The target was a DUF4287 domain-containing protein from Deinococcus, possibly a single domain of it: MAKTPEQIKQSYYTNIETKTGVTIPDWLTQIRAKLQAGELARHSDIVDWLKTEHGLGHGYATLLAHDAMKAGEAS

The starting binder was an antibody Fv: VH: EVTLKESGPALVKPTQTLTLTCTFSGFSLSTSGVGVGWIRQPPGKALEWLANINWEDEKDYNPSLKNRLTISKDTSKNQVVLTMTNMDPVDTATYYCAREIYGLFDVWGQGTMVTVSS VL: DIQMTQSPSSLSASVGDRVTITCLASEDVNVELAWYQQKPGKAPKLLIYAATSLDSGVPSRFSGSGSGTDYTLTISSLQPEDFATYYCQQYSLYPYTFGGGTKVEIK

This is the structural model for those sequences.
Amino acid sequence: MAKTPEQIKQSYYTNIETKTGVTIPDWLTQIRAKLQAGELARHSDIVDWLKTEHGLGHGYATLLAHDAMKAGEAS
Amino acid sequence: EVTLKESGPALVKPTQTLTLTCTFSGFSLSTSGVGVGWIRQPPGKALEWLANINWEDEKDYNPSLKNRLTISKDTSKNQVVLTMTNMDPVDTATYYCAREIYGLFDVWGQGTMVTVSS
Amino acid sequence: DIQMTQSPSSLSASVGDRVTITCLASEDVNVELAWYQQKPGKAPKLLIYAATSLDSGVPSRFSGSGSGTDYTLTISSLQPEDFATYYCQQYSLYPYTFGGGTKVEIK
């Protein structure tokens, strides 16, 4: 039985918080502040910023970027 | 249930272009966070990543093969297509497609063997 | 590119043995590390993701550990169905790269 995307996300959230010492809500707050200020605009900009400025791996950066942009698409 | 299946020719002549289609079910490339990738395995050798495409149509290629690969998707058909130009006998391998979730290949197709021979 | 070095390349073991396979990355892969099992003529099957998380339906005798550049897959008590080739894969940085594989054979 294959894992759902949500189960994979939970494993990643734990690892991000453990590795960085920064909570997921705090990450999203930082990213959304950059988006609001116009310093970042696209999913790929966020991914690149997280990887280059904060040293996150690609999978983690992609998840955080996805979550940060999702608030404007709220159900 | 998530499934993927590779289809394409079993035999290709040197210099020809290979076109492989991955047909999948149980998920959609319209779902954010989801992608499909291609991986190959020459007989008796290790796995080699080829290319990915994600829900945003972002494409990434193995730089060792970048000039030879093109990946595309048709979300309405649940298909991803890989083309590889200028095939050579060293490209003989089993080609797999797999679902990618935030970088992870969690479900794989059965693979299709492609032989490149005169 | 991140080079993934697996060791050993092959091993022989008996049913019931504890088996340890290692994977060394040339740079930090941020625990974005998967382990696959592959049997002859079959596709790879995901066992472990995020270095330590067991995929659904994978027996608890499989476990993953490690961080940074050093990662380990352990089979606590080898079973007949565990004779296969095992691959690690990093998904932290493009290009995604795989280890060379470890073939586990019956002794």
């Amino acid at each position: 039985m294959a894992k759902t995307p949500e189960q994979i996300k939970q494993s990643y959230y734990t690892n991000i918080e453990t590795k960085t010492g920064v909570t997921i809500p705090d990450w999203l707050t930082q990213i959304r502040a950059k988006l609001q200020a116009g310093e970042l605009a696209r999913h790929s900009d966020i991914v690149d910023w997280l990887k280059t400025e904060h040293g996150l791996g690609h999978g983690y950066a992609t998840l955080l970027a996805h979550d940060a942009m999702k608030a404007g698409e709220a159900s | 249930e998530v499934t993927l299946k590779e289809s394409g020719p079993a035999l290709v002549k040197p210099t020809q272009t290979l076109t492989l289609t991955c047909t999948f079910s149980g998920f959609s490339l319209s779902t954010s966070g989801v992608g499909v990738g291609w991986i190959r395995q020459p007989p008796g050798k290790a796995l080699e990543w080829l290319a990915n495409i994600n829900w945003e149509d972002e494409k990434d290629y193995n730089p060792s093969l970048k000039n030879r690969l093109t990946i595309s998707k048709d979300t309405s058909k649940n298909q991803v297509v890989l083309t590889m130009t200028n095939m050579d006998p060293v490209d003989t391998a089993t080609y797999y497609c797999a679902r990618e979730i935030y970088g992870l290949f969690d479900v794989w197709g059965q693979g299709t063997m492609v032989t490149v021979s005169s | 590119d991140i080079q993934m070095t697996q060791s050993p390349s092959s091993l022989s073991a008996s049913v019931g043995d504890r088996v340890t396979i290692t994977c060394l990355a040339s740079e930090d892969v941020n625990v974005e590390l998967a382990w696959y099992q592959q049997k002859p003529g079959k596709a790879p099957k995901l066992l472990i993701y995020a270095a330590t998380s067991l995929d659904s339906g994978v027996p608890s005798r499989f476990s993953g550990s490690g961080s940074g550049t050093d990662y380990t897959l352990t089979i606590s008590s080898l079973q007949p169905e565990d004779f296969a080739t095992y691959y690690c894969q990093q998904y932290s940085l493009y290009p995604y790269t795989f280890g060379g594989g470890t073939k586990v054979e019956i002794k």

Numbering runs sequentially along each chain rather than following an antibody scheme. Binder residues are marked VH or VL, and unmarked residues belong to the target. All structures and binding outcomes described here were computed, not measured.

The site was largely helical. In the starting model, CDR-H3 lay against P5, I8, K9 and Y12 near the target's N-terminus and against T62, L63 and H66 on a later helix. CDR-L1 and CDR-L3 met the stretch from G57 to Y60, where a loop led into that later helix. K3, K19 and H43 made more peripheral contacts.

The first variant was VH Y102->F, in CDR-H3. The tyrosine had sat among K9, Y12, T62, L63 and H66, with a hydrogen bond to H66. The modelled interaction got stronger, and this became the running best. Phenylalanine gave up that bond but kept all five neighbours and the hydrogen bond from its backbone to Y12, while the backbone of VL A50 gained one to N15. The pocket seemed to value the ring more than the hydroxyl, which can be costly to strip of water.

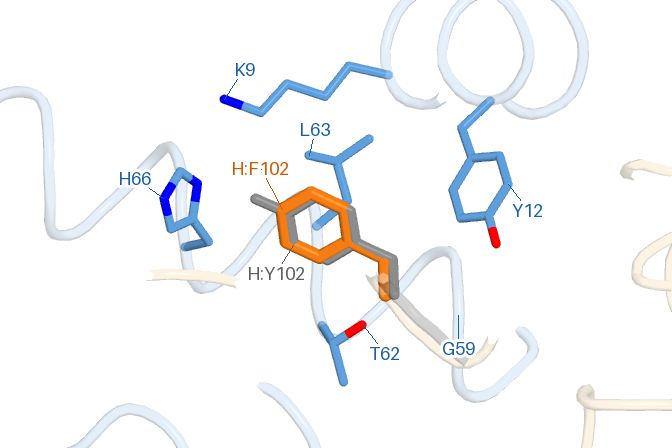
VH Y102->F is shown with K9, Y12, G59, T62, L63 and H66, with the old side chain gray, the new one orange and target residues blue. Each close-up shows one of several predicted models, with close polar atoms joined by dashes; only those that persist from model to model count as bonds in the text.

Next came VL V31->L in CDR-L1, where valine had rested against N15. The modelled interface improved, so the edit was carried forward. Leucine also rested against N15. Its longer reach may have given a closer fit, but the contacts alone did not explain the gain.

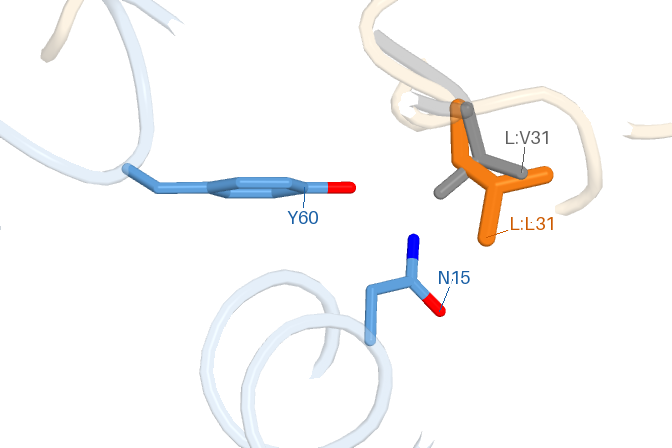
VL V31->L is shown beside N15 and Y60.

VH S32->D + VH F102->W + VL Y96->H changed a CDR-H1 serine hydrogen-bonded to H66, the ring in the pocket, and a CDR-L3 tyrosine lying against H58. The result was a weaker modelled interaction, and the running best stood. Aspartate added a salt bridge to K70 and tryptophan reached P5 and I8, yet histidine only grazed H58, and contacts with K3, Q7 and S44 were lost elsewhere. The larger ring may have shifted the binder, though no single edit could be blamed.

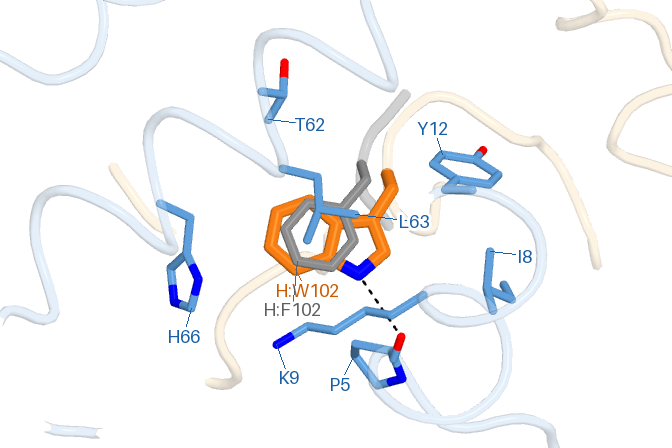
VH F102->W is shown among P5, I8, K9, Y12, T62, L63 and H66.

In VH E56->R + VL L31->T + VL Y91->F, the CDR-H2 glutamate had touched H43, the leucine had touched N15, and the CDR-L3 tyrosine had both leaned on Y12 and hydrogen-bonded to it. Together the edits improved the modelled interface, and all three entered the running best. Arginine stayed against H43, while threonine formed hydrogen bonds to N15 and Y60. Phenylalanine kept its packing with Y12 and settled against G59, forming a bond between the two backbones. Better polar pairing around G59 and Y60 was a plausible cause, but the contributions could not be separated.

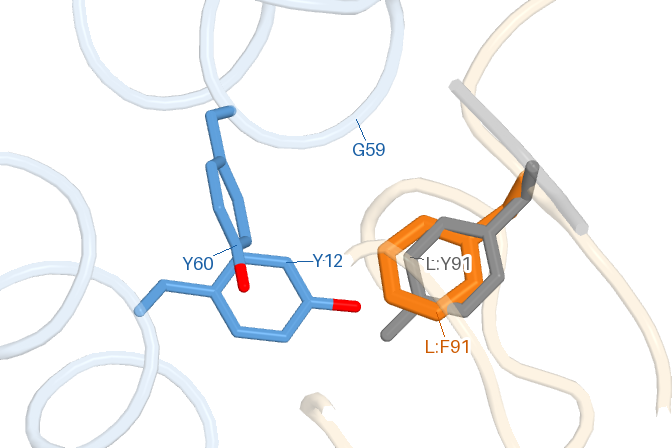
VL Y91->F is shown with Y12, G59 and Y60.

VH W55->R + VH F102->V + VL F91->G replaced a CDR-H2 tryptophan that lay on H66 and two phenylalanines that both touched Y12. The modelled interface deteriorated sharply, and nothing was kept. Arginine scarcely reached H66, valine lost K9, L63 and H66, and glycine retained only the backbone bond to G59. Removing three aromatic side chains probably left too much of the surface loosely packed.

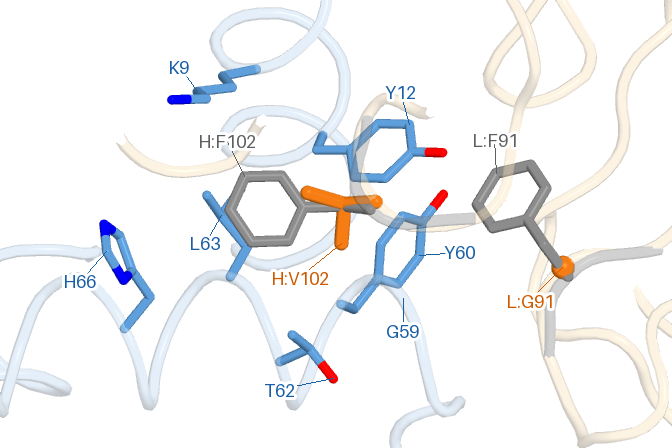
VH F102->V + VL F91->G are shown with target residues including K9, Y12, G59, L63 and H66.

The variant VH S32->D + VL Y49->N + VL S92->Y altered the serine bonded to H66, a framework tyrosine against I8 and S11, and a CDR-L3 serine whose backbone paired with that of H58. The modelled interaction was essentially unchanged, so the running best stayed. The new tyrosine preserved the backbone pairing and added contact with L56 and G57. Asparagine touched Y12 instead of I8 and S11, and aspartate only brushed H66 and K70. Gains and losses may have cancelled.

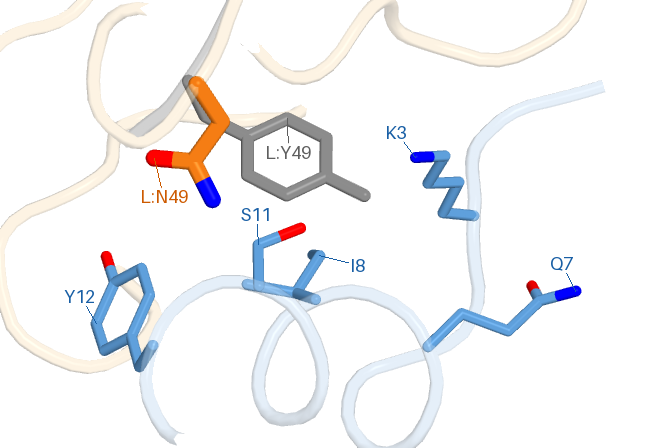
VL Y49->N is shown near K3, Q7, I8, S11 and Y12.

VH L104->G + VL E32->D + VL S92->Y followed. The CDR-H3 leucine had touched I8, the serine had paired with H58, and the CDR-L1 glutamate had hydrogen-bonded to the backbone of G57, H58, G59 and Y60. The modelled interaction got much weaker, and the variant was dropped. The binder could not be placed reliably, leaving no new contacts to read. The first turn of a helix exposes backbone NH groups that suit a carboxylate, and aspartate, one carbon shorter, may have fallen short of them. Losing the leucine could also have mattered.

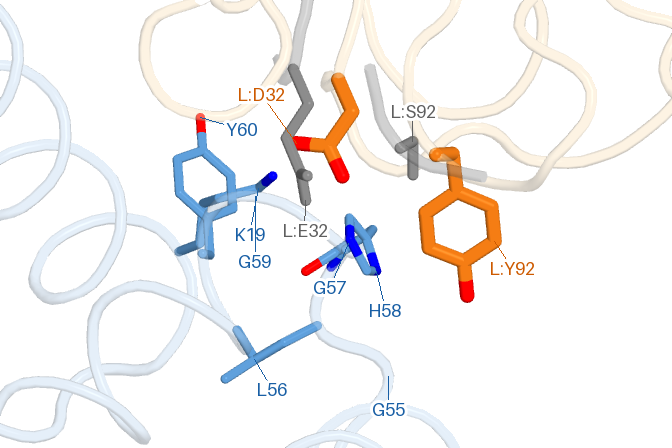
VL E32->D + VL S92->Y are shown with K19 and the stretch from G55 to Y60.

VL N30->F + VL T31->S + VL F91->Y changed a CDR-L1 asparagine bonded to K19 and the G55 backbone, the threonine bonded to N15 and Y60, and the ring against Y12 and G59. A large deterioration of the modelled interface left the running best in place. Phenylalanine lay against K19 without bonding to it, serine hardly met N15 or Y60, and tyrosine kept Y12 but lost G59. The threonine's methyl group may have helped orient its hydroxyl, and the space by G59 may have suited a plain ring, though neither was tested alone.

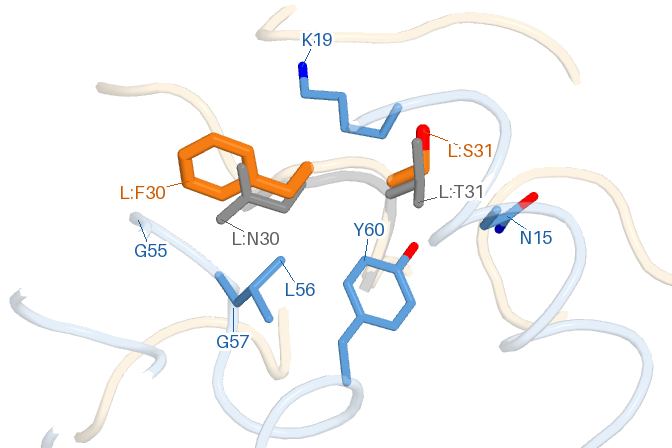
VL N30->F + VL T31->S are shown with N15, K19, G55, L56, G57 and Y60.

In VL E32->V + VL S56->F + VL Y94->L, the glutamate had held the backbone from G57 to Y60, the CDR-L2 serine had touched K3, and the CDR-L3 tyrosine had touched H58. This variant had a far weaker modelled interaction and was set aside. Phenylalanine contacted M1 and K3, and leucine still met H58, but valine kept only some packing with Y60. Since valine's side chain cannot accept hydrogen bonds, loss of the glutamate's network was the likeliest cause.

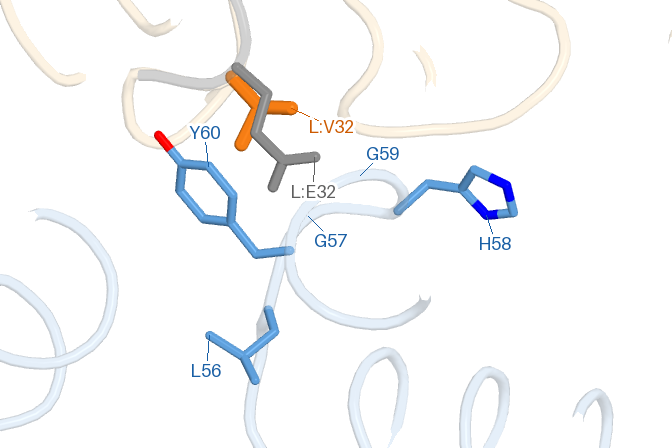
VL E32->V is shown against the stretch from L56 to Y60.

VH F102->I + VL Y49->S + VL S53->N replaced the pocket ring, the tyrosine against I8 and S11, and a CDR-L2 serine bonded to S11. The modelled interface deteriorated, and the edits were discarded. Isoleucine touched Y12, G59, T62 and L63 but missed K9 and H66. The new serine made little contact, while asparagine bonded to K3. Hydrophobicity without a broad ring may have been insufficient in the pocket, although the tyrosine's packing was lost at the same time.

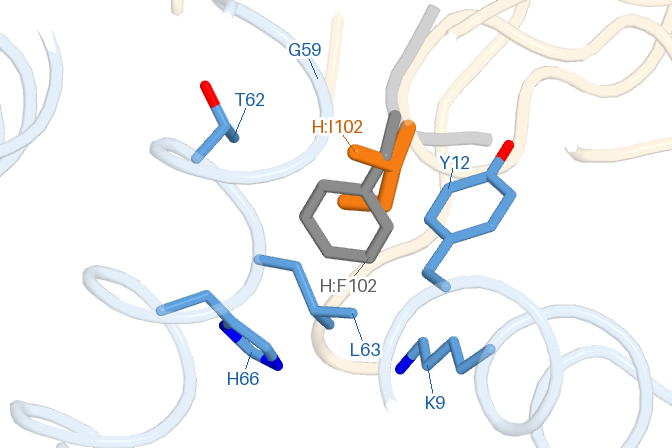
VH F102->I is shown among K9, Y12, G59, T62, L63 and H66.

The single edit VH G33->A added a methyl group to a CDR-H1 residue that had only skimmed H66. It made no appreciable difference to the modelled interaction and was not adopted. Alanine packed against H66, but VH S32 lost its hydrogen bond to the same histidine, suggesting an even trade.

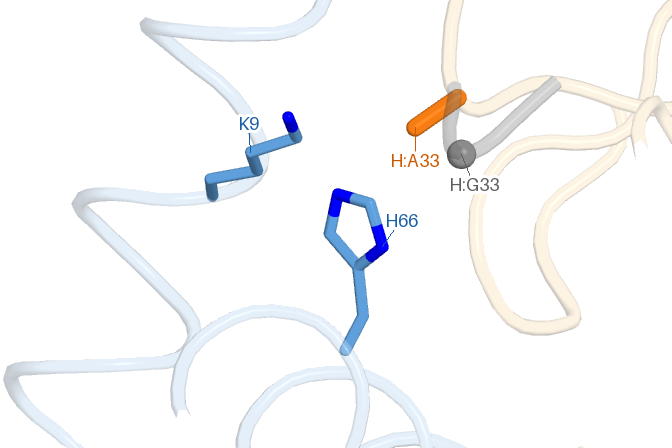
VH G33->A is shown with K9 and H66.

In VH N54->D + VL L93->D + VL Y94->L, the CDR-H2 asparagine had made no consistent target contact, the CDR-L3 leucine had just brushed K51 and H58, and the tyrosine had rested on H58. The modelled interaction got stronger, making this the running best. VL D93 formed a salt bridge with K51, VL L94 maintained contact with H58, and VH D54 still had no steady partner. Placing a negative charge beside the lysine was the most visible explanation, though that edit was never isolated.

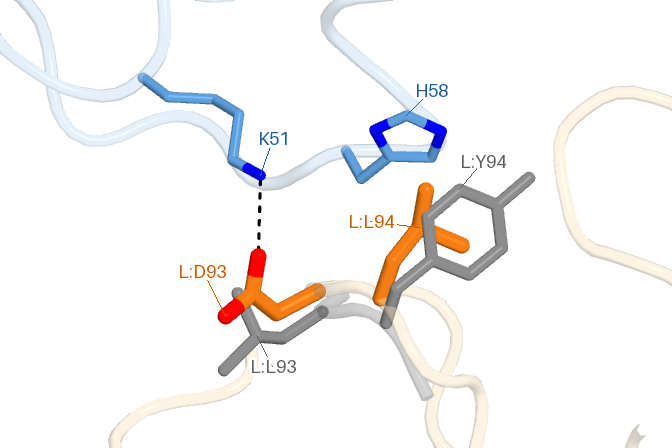
VL L93->D + VL Y94->L are shown with K51 and H58.

VH R99->I + VH D106->Y + VL T31->H changed both ends of CDR-H3 along with the threonine bonded to N15 and Y60. The arginine had lightly touched K3 and P5, and the aspartate had contacted K3 and I8, with a bond from its backbone to K3. With these edits the modelled interface deteriorated, and the running best was retained. Isoleucine found no lasting contact, tyrosine kept only I8, and histidine kept only its backbone bond to Y60. The loss of polar contacts in two places probably contributed.

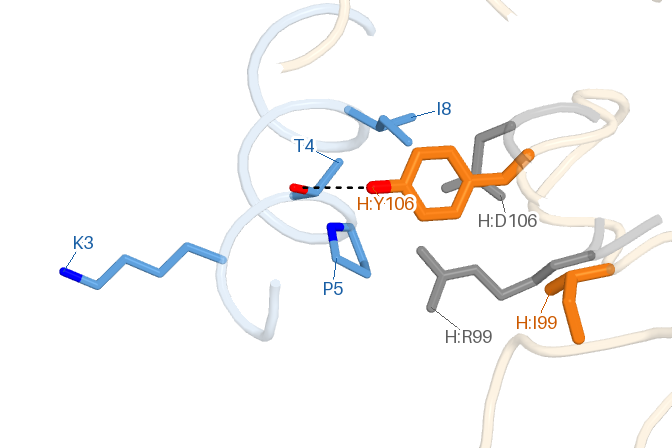
VH R99->I + VH D106->Y are shown with K3, T4, P5 and I8.

VH S32->Q + VH L104->F + VL T31->I enlarged the serine bonded to H66, the leucine against I8, and the threonine bonded to N15 and Y60. The modelled interaction became far weaker, and none of the edits was kept. No dependable arrangement of the complex emerged, so contacts could not explain the result. Crowding and the loss of two hydroxyl groups were both possibilities.

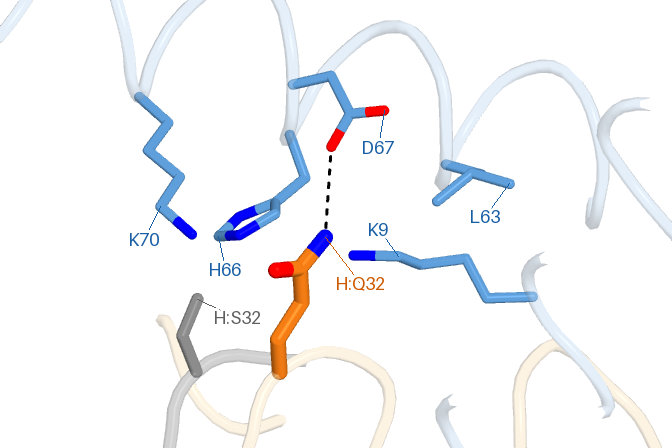
VH S32->Q is shown near K9, L63, H66, D67 and K70.

For VH R56->Y + VH F102->Q + VL L94->H, the outgoing residues had touched H43, the pocket from K9 and Y12 across to H66, and H58, respectively. The modelled interface deteriorated greatly, leaving the running best as it was. Tyrosine nearly lost H43, while histidine held on to H58. Glutamine hydrogen-bonded to T62 but no longer reached K9 or H66, and VH S32 also lost its bond to H66. A flexible polar side chain appeared to be a poor substitute for the ring, although the other edits may have shared the cost.

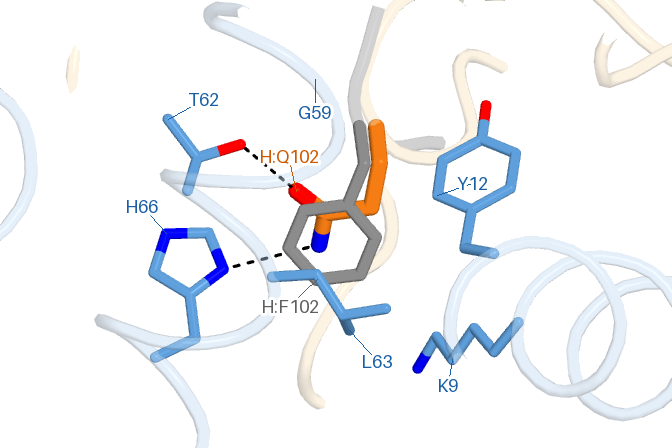
VH F102->Q is shown among K9, Y12, G59, T62, L63 and H66.

VH S32->G + VL E32->R + VL D55->R replaced the serine bonded to H66, the glutamate at the start of the helix, and a CDR-L2 aspartate salt-bridged to K3. The outcome was a much weaker modelled interaction, and the variant was rejected. The binder's position was too uncertain to assign contacts. Both charge reversals were plausible causes, since one would put arginine opposite backbone NH groups and the other would put it beside a lysine.

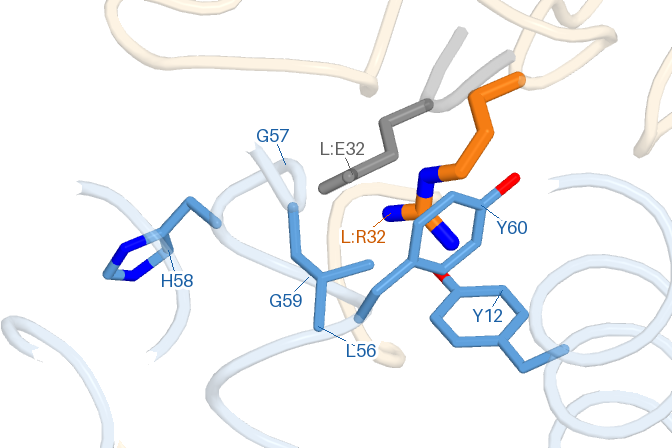
VL E32->R is shown with Y12 and the stretch from L56 to Y60.

VL N30->G removed a side chain that by then lay against K19. The modelled interface held about level, and the running best did not change. Glycine made little contact with K19, and VL D28 lost its salt bridge to that lysine. Meanwhile the backbone of VH G33 bonded to H66, and VL F91 reached Y60. Either these gains compensated or the K19 contacts contributed little.

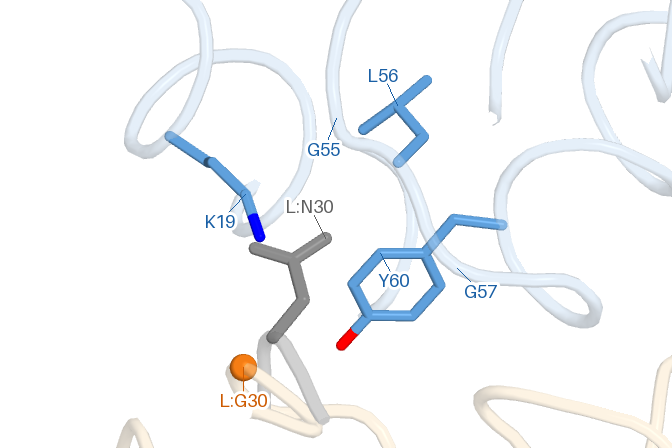
VL N30->G is shown with K19, G55, L56, G57 and Y60.

The overall best design was therefore VH N54->D + VH E56->R + VH Y102->F + VL V31->T + VL Y91->F + VL L93->D + VL Y94->L. Its modelled interaction was far stronger than that of the starting design, and its interface was predicted with confidence.

Its sequence was: VH: EVTLKESGPALVKPTQTLTLTCTFSGFSLSTSGVGVGWIRQPPGKALEWLANIDWRDEKDYNPSLKNRLTISKDTSKNQVVLTMTNMDPVDTATYYCAREIFGLFDVWGQGTMVTVSS VL: DIQMTQSPSSLSASVGDRVTITCLASEDVNTELAWYQQKPGKAPKLLIYAATSLDSGVPSRFSGSGSGTDYTLTISSLQPEDFATYYCQQFSDLPYTFGGGTKVEIK

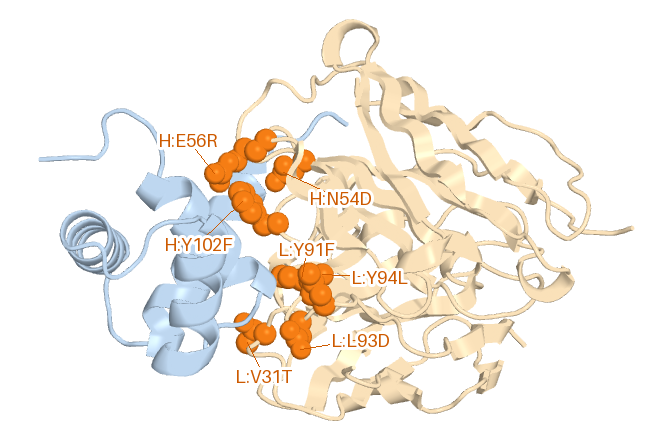
The whole final complex is shown with the target pale blue, the binder pale orange and the side chains that differ from the start as orange spheres.

Against this target, the predictions favored two main anchors. One was phenylalanine at VH 102, spanning the pocket formed by K9, Y12, T62, L63 and H66. It outperformed tyrosine in a direct comparison, while tryptophan, valine, isoleucine and glutamine each appeared in a combination with a weaker modelled interaction. The other was glutamate at VL 32, accepting hydrogen bonds from the backbone of G57 to Y60. Every variant that replaced it, even with aspartate, fared far worse, though each carried other edits too.

Around these anchors, and on evidence mostly from combined edits, the predictions favored phenylalanine at VL 91 against Y12 and G59, threonine at VL 31 for bonds to N15 and Y60, and leucine at VH 104 against I8. They also favored acidic side chains near the target's lysines, with VL D93 facing K51 and both VL D55 and VH D106 near K3. VH 33 tolerated alanine and VL 30 tolerated glycine, without benefit. The changes to avoid, by these predictions, were stripping aromatic rings from around Y12, shortening or removing the carboxylate at the start of the helix, and turning the acidic contacts positive.